Scientist: The target is large ribosomal subunit protein uL23: MEARDILRKPIVTEKTMALLEDNKYSFLVDIKANKSEIKKAVEQIFKVKVEKVNTLIVKGKPKRVRNSVGRTSDVKKAIVKLREGDKIELFEGI

The starting design is a 71-residue minibinder: SEEERELRRLYRRMLRRLERLEKSLVRLRKNGDEDDPEARRRIEFLEDRVRQYKRYLKKLMERMEEARKRQ

Predicted starting complex, target first:
Amino acid sequence: MEARDILRKPIVTEKTMALLEDNKYSFLVDIKANKSEIKKAVEQIFKVKVEKVNTLIVKGKPKRVRNSVGRTSDVKKAIVKLREGDKIELFEGI
Amino acid sequence: SEEERELRRLYRRMLRRLERLEKSLVRLRKNGDEDDPEARRRIEFLEDRVRQYKRYLKKLMERMEEARKRQ
Repeated sequence: MEARDILRKPIVTEKTMALLEDNKYSFLVDIKANKSEIKKAVEQIFKVKVEKVNTLIVKGKPKRVRNSVGRTSDVKKAIVKLREGDKIELFEGI
Repeated sequence: SEEERELRRLYRRMLRRLERLEKSLVRLRKNGDEDDPEARRRIEFLEDRVRQYKRYLKKLMERMEEARKRQ
């Protein structure tokens, strides 16, 4: 799986902005990607060294559409801690 | 509007965090040994965080303006 197929987009919220103070970056990632694949993808795309990856899956929620019940998709989030001195620019194209 | 008020509250919270970061940066520049590579790295790290917070605040301002125009 290619790095760009693994790493979807940065997650930027009040909470994830606070994590930047700990050199931690949050990303939406492919649900099938494991920690090793995510580490390699981040290192390849951003030219940084990753110290740690934590992942979590956020379960899709039930939703009602007319006479049926569906679910939103499950998503996987990754929190990636970088080596001291490395950084990622989050706001390209602002 | 409710959306604009929520964004304004978020903006104020993030602005307070930026102000704390800027105060830390001032202290670090005053107290740091300019010839110490570790001190320089800490300053550069904090400068980058300040820059990213400022960009986030700019994005929040844009969202507040958009919410205001929808009214």

How does it sit?

Colleague: Its first helix lies against the target's Glu14, Met17 and Glu21. Its second also reaches the target's Leu20, Asn23, Tyr25 and the loop from Lys87 to Phe91. Structures and outcomes here are computed, so no assay backs any verdict. The best design so far serves as the reference.

Scientist: Take D48N, Y53F and R55K. The binder's Asp48 lies against the target's Lys87, near the like-charged Glu89. Tyr53 hydrogen-bonds to the target's Glu21 and Met17 backbone, while Arg55 pairs with Glu89 and touches Phe91. Would this variant be predicted to beat the reference?

Colleague: Probably not; they'd be even. Asn48 hydrogen-bonds to the target's Glu89, Phe53 keeps only packing on Met17, and Lys55 touches Phe91 and Ile94 without the salt bridge. Relieved repulsion may offset the lost bonds.

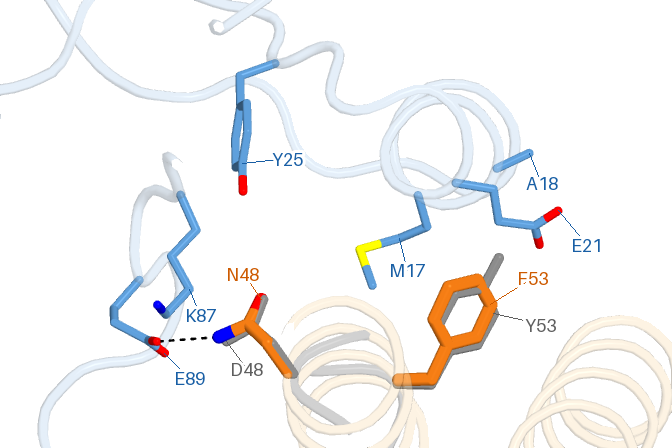
D48N and Y53F near the target's Met17, Glu21, Lys87 and Glu89, with old side chains gray, new ones orange and target residues blue. Dashes in these pictures mark polar contacts in a single prediction; some don't hold up in repeat predictions, and the text doesn't count them.

Scientist: Consider D48L, R49F and R55K. Arg49 hydrogen-bonds to the target's Asn23, Tyr25 and Leu20 backbone. Is predicted binding better, or not?

Colleague: It's worse. The binder shifts, putting Leu48 on the target's Lys9 and Pro10, and Phe49 on Pro10, Val12 and Phe91, while Lys55 has no steady partner. The new hydrophobic side chains may favor a different patch.

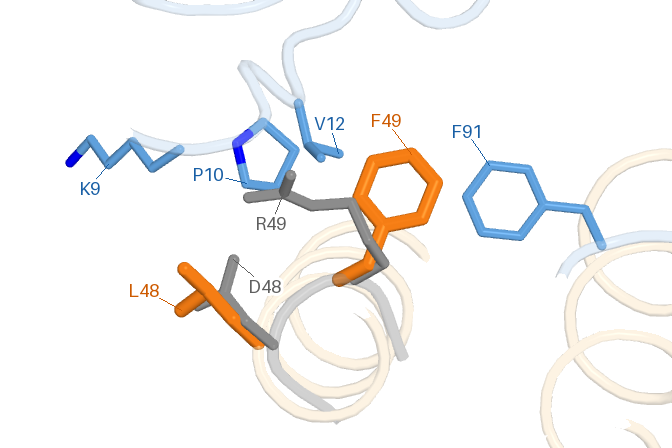
R49F and D48L with the target's Lys9, Pro10, Val12 and Phe91.

Scientist: Now R49V, Y56F and M61A. Tyr56 rests on the target's Val12, Met17 and Phe91; Met61 has no steady contact. True or false: predicted binding changes very little.

Colleague: True, although the pose differs. Val49 meets the target's Pro10 and Phe91, Phe56 meets Glu14 and Met17, and Ala61 stays unengaged. The new packing may compensate for the old. The starting design remains the reference.

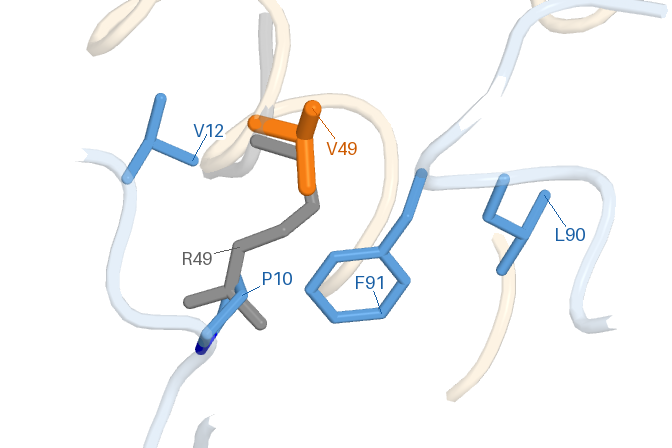
R49V with the target's Pro10, Val12, Leu90 and Phe91.

Scientist: Would L10M, R17K and Q52P be expected to beat it? Leu10 touches the target's Glu14, Arg17 grazes Ala18, and Gln52 hydrogen-bonds to the backbone of Ile88 and Leu90.

Colleague: Probably not; it would fall far short, with no reliable pose from which to read contacts. Proline is a plausible cause, since it disrupts helices and cannot make glutamine's bonds.

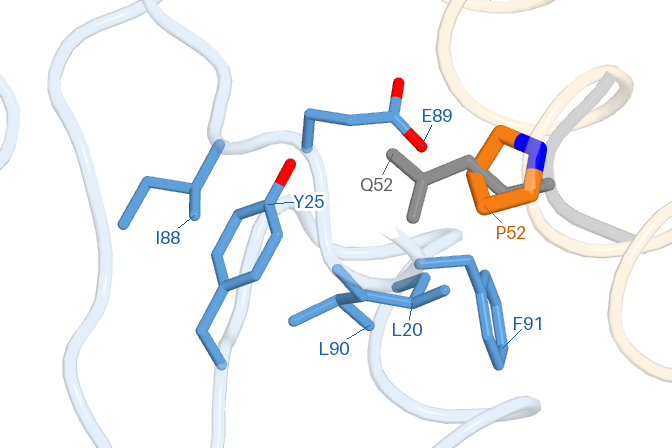
Q52P near the target's Ile88, Glu89 and Leu90.

Scientist: What about L21F, R51K and Q52K? Leu21 leans on the target's Glu21, and Arg51 sits near the like-charged Lys87. Is modelled binding better?

Colleague: No, it's much worse, and the placement is uncertain. Lysine's side chain donates hydrogen bonds but cannot accept them, so it may replace Gln52 poorly. The bulkier Phe21 could contribute too.

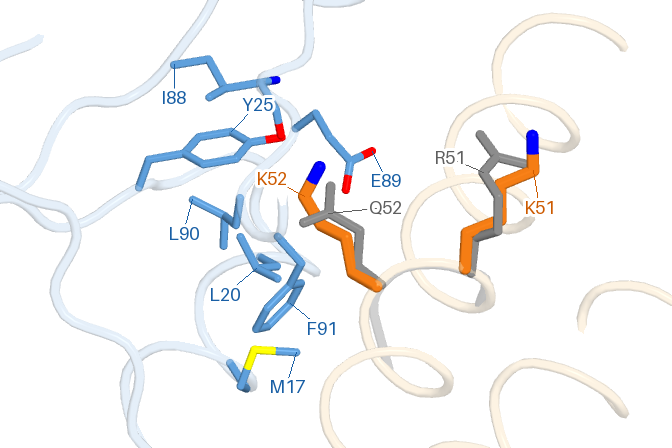
Q52K and R51K near the target's Ile88, Glu89 and Leu90.

Scientist: D48W, R49M and Y56F alter the residues on the target's Lys87, Leu20 and Val12, respectively. True or false: predicted binding hardly moves.

Colleague: False; it deteriorates sharply, and no convincing complex emerges. An even variant also lacked Arg49 and carried Phe56, so the large Trp48 is a suspect, though nothing isolates it.

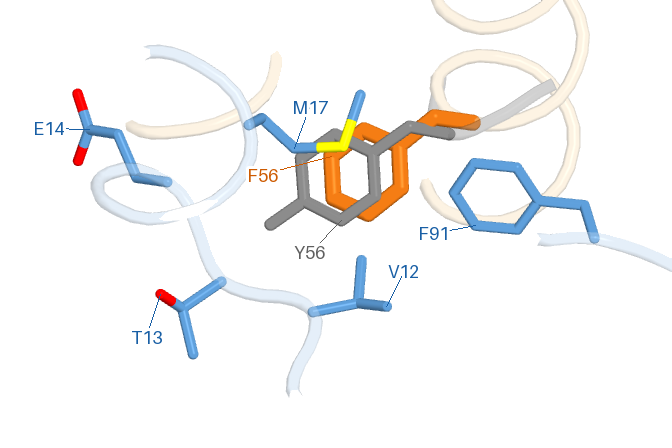
Y56F near the target's Val12, Met17 and Phe91.

Scientist: R13L, R49A and R55L replace three arginines. Arg13 forms a salt bridge with the target's Glu14, Arg49 bonds around Asn23, and Arg55 pairs with Glu89. Would the predictions put this ahead?

Colleague: No, far behind, without a dependable pose. Removing three positive charges may cost too much on this glutamate-rich surface.

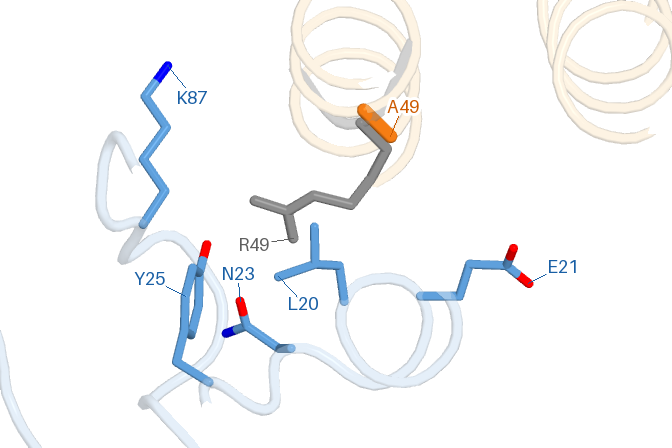
R49A near the target's Leu20, Asn23 and Tyr25.

Scientist: Take M14Q, R17A and R55K. Met14 packs against the target's Glu14 and Met17. Is computed binding better, or not?

Colleague: It's much worse, and the binder finds no clear position. Polar glutamine may cover the target's methionine poorly, and Ala17 removes a positive charge near the acidic helix.

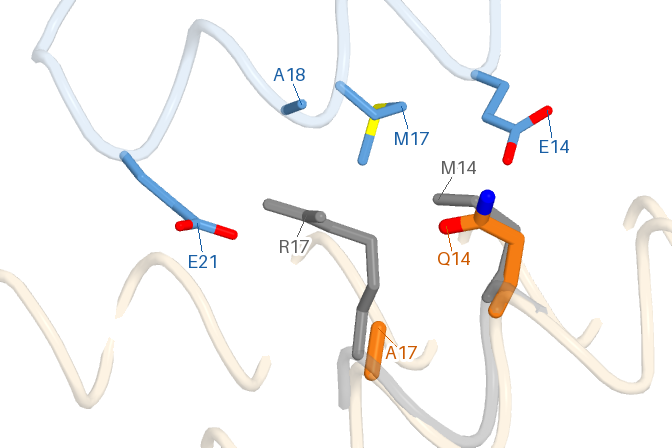
R17A and M14Q near the target's Glu14, Met17, Ala18 and Glu21.

Scientist: R13Y, L21I and R55K change the partners of the target's Glu14, Glu21 and Glu89. True or false: the predicted effect is minimal.

Colleague: False; binding falls steeply and the pose is unresolved. Lys55 appeared in an even variant, so I suspect tyrosine's inability to form the salt bridge, or isoleucine's different branching.

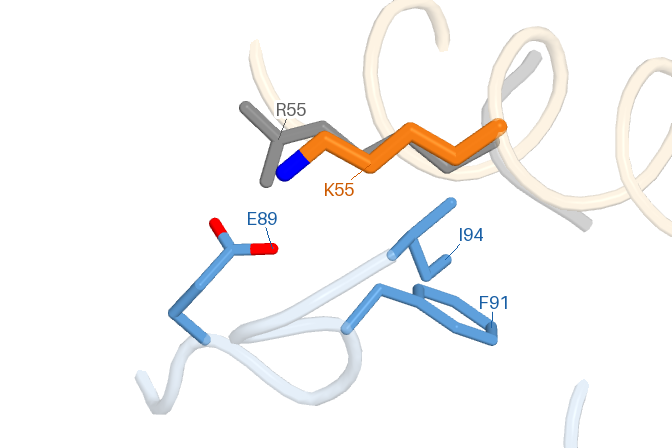
R55K near the target's Glu89, Phe91 and Ile94.

Scientist: Suppose R13N and F45T were built. Arg13 pairs with the target's Glu14, and Phe45 covers Glu21 and Asn23. Would modelled binding beat the reference?

Colleague: Probably not; it would trail badly, with no trustworthy placement. Losing a charge pair on one helix and a broad ring on the other could loosen both.

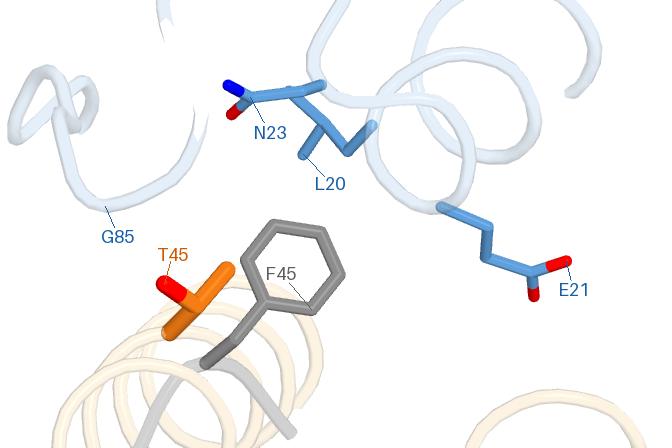
F45T near the target's Leu20, Glu21 and Asn23.

Scientist: And M14N with R41K? Met14 contacts the target's Glu14 and Met17, while Arg41 just brushes Glu84. Does predicted binding improve?

Colleague: No, it's far worse, and the docking is uncertain. R41K is conservative, which points toward the short, polar Asn14. That fits the earlier variant with glutamine there.

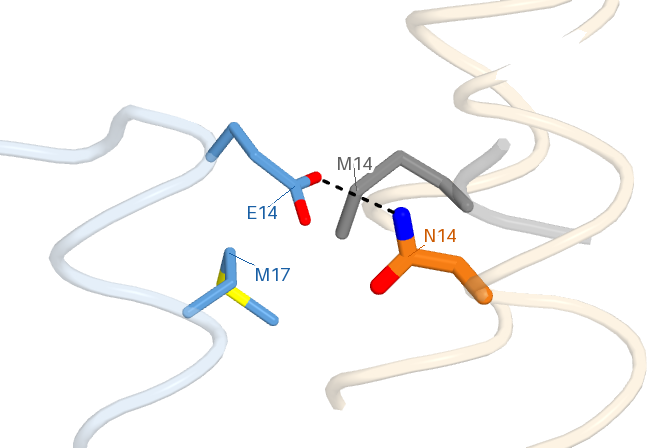
M14N near the target's Glu14 and Met17.

Scientist: L10H, Q52R and R55Y affect contacts with the target's Glu14, the Ile88 and Leu90 backbone, and Glu89. True or false: computed binding stays about level.

Colleague: False; it drops heavily, leaving no credible pose. Arginine may be too long for Gln52's backbone bonds, and Tyr55 has no positive charge for the target's Glu89.

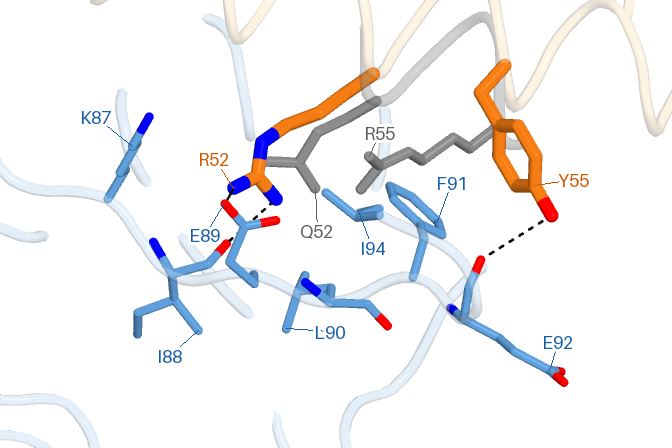
Q52R and R55Y near the target's Ile88, Glu89, Leu90 and Phe91.

Scientist: Consider R17V, R55M and Y56F. Arg17 skims the target's Ala18, and Arg55 and Tyr56 share Phe91. Would this be expected to bind better?

Colleague: Probably not; it would fall well short, with no firm placement. Met55 cannot form a salt bridge, and valine suits helices poorly. Either might matter.

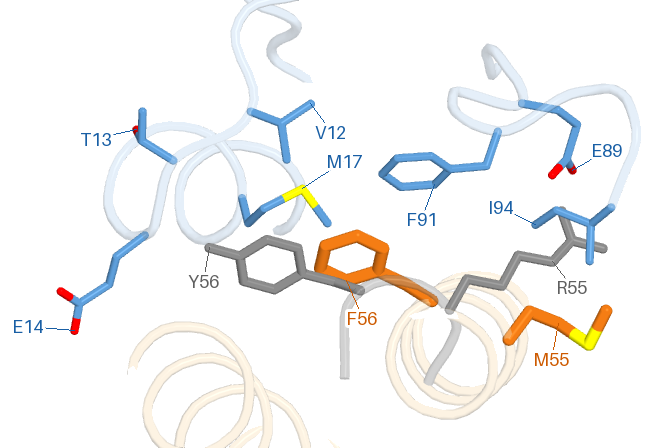
Y56F and R55M near the target's Val12, Met17, Glu89 and Phe91.

Scientist: F45I, Q52F and Y53M replace the ring on the target's Asn23 and the residues bonding to its Ile88, Leu90 and Met17 backbone. Is predicted binding better, or not?

Colleague: It's much worse, and no pose is convincing. Phe52 may cover polar backbone groups without satisfying them, while positions 45 and 53 both lose aromatic packing.

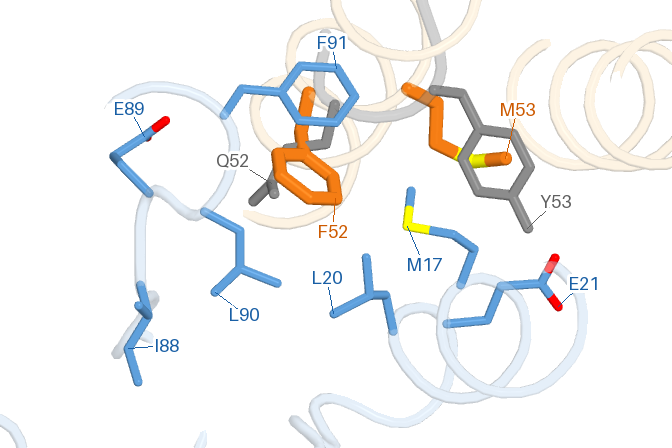
Q52F and Y53M near the target's Met17, Ile88 and Leu90.

Scientist: R49V, Q52L and R55Y change residues bonded to the target's Asn23, Leu90 and Glu89. True or false: modelled binding is little affected.

Colleague: False; it deteriorates greatly, with no reliable complex. Val49 was tolerated in another combination, so the lost amide at 52 or charge at 55 seems likelier to blame.

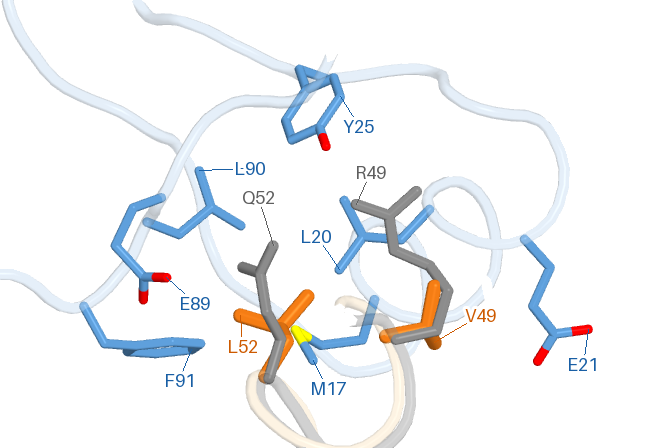
Q52L and R49V near the target's Leu20, Tyr25 and Leu90.

Scientist: Take Y53F, R55K and K59Q. Tyr53 contacts the target's Met17 and Glu21, Arg55 contacts Glu89 and Phe91, and Lys59 has no steady partner. Would this be predicted to beat the reference?

Colleague: Most likely, yes, and it becomes the new reference. Phe53 stays on the target's Met17, Lys55 pairs with Glu89 and touches Phe91 and Ile94, and Gln59 reaches Phe91. The first variant shared Y53F and R55K but only drew even, so adding Gln59 or keeping Asp48 may make the difference.

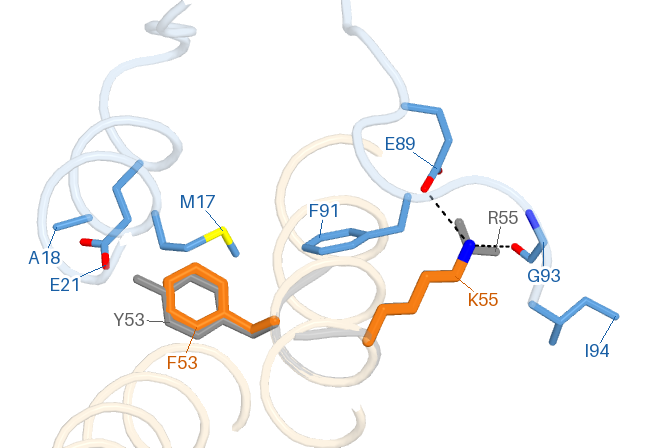
R55K and Y53F near the target's Met17, Glu89, Phe91 and Ile94.

Scientist: On that reference, consider F45H and R49V. Phe45 rests on the target's Asn23, and Arg49 bonds to Asn23, Tyr25 and the Leu20 backbone. Is predicted binding better, or not?

Colleague: Better, yes, by a wide margin, so both substitutions are kept. His45 stays on the target's Asn23 and hydrogen-bonds to the backbone of Leu20 and Glu21, while Val49 packs against those two residues. Elsewhere, Arg17 engages the target's Ala18, Arg41 engages Glu84, and Asp48 gains a salt bridge with Lys87. Histidine may take over arginine's backbone bonding while compact valine allows a closer fit, but their contributions can't be separated.

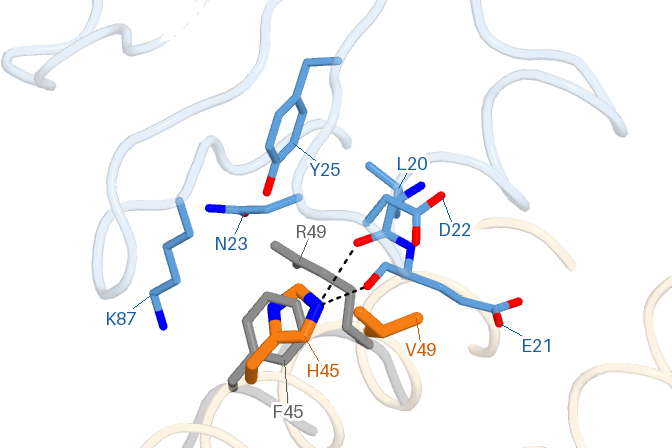
R49V and F45H near the target's Leu20, Glu21 and Asn23.

Scientist: Which design comes out best overall?

Colleague: That one, carrying F45H, R49V, Y53F, R55K and K59Q. It has a confidently modelled interface and is predicted to bind far better than the start: SEEERELRRLYRRMLRRLERLEKSLVRLRKNGDEDDPEARRRIEHLEDVVRQFKKYLKQLMERMEEARKRQ

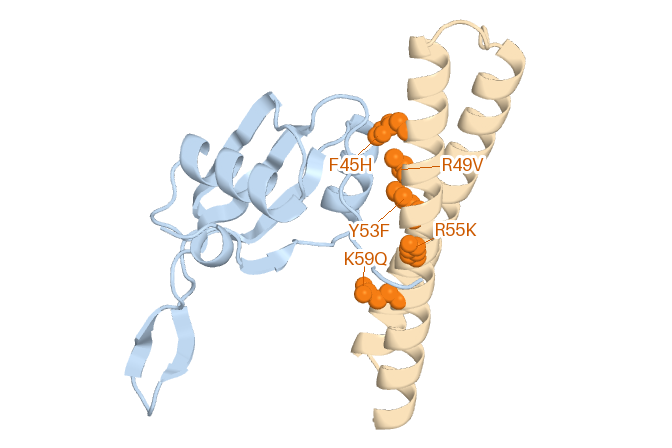
The final complex, with the target pale blue, the binder pale orange and side chains that differ from the start as orange spheres.

Scientist: So what does this target want from a binder?

Colleague: The predictions favor a hydrophobic core with well-placed polar partners around it. The binder's Met14, Phe53 and Tyr56 cover the target's Met17, with Tyr56 extending to Val12 and Phe91. Leu10 and Leu21 add packing along the target's helix. Gln52 bonds to the backbone of the target's Ile88 and Leu90, and His45, paired with the small Val49, bonds to that of Leu20 and Glu21.

Charges should complement the target: the binder's Arg13, Arg17, Arg41 and Lys55 meet Glu14, Glu21, Glu84 and Glu89, respectively, and Asp48 meets Lys87. Gln59 is less certain, since its contact with the target's Phe91 doesn't persist.

The predictions argue against replacing Gln52, making position 14 polar, removing the positive charge at 13 or 55, or putting a large hydrophobic residue at 48. Every such variant fared worse, though always alongside other substitutions, so each warning is an inference.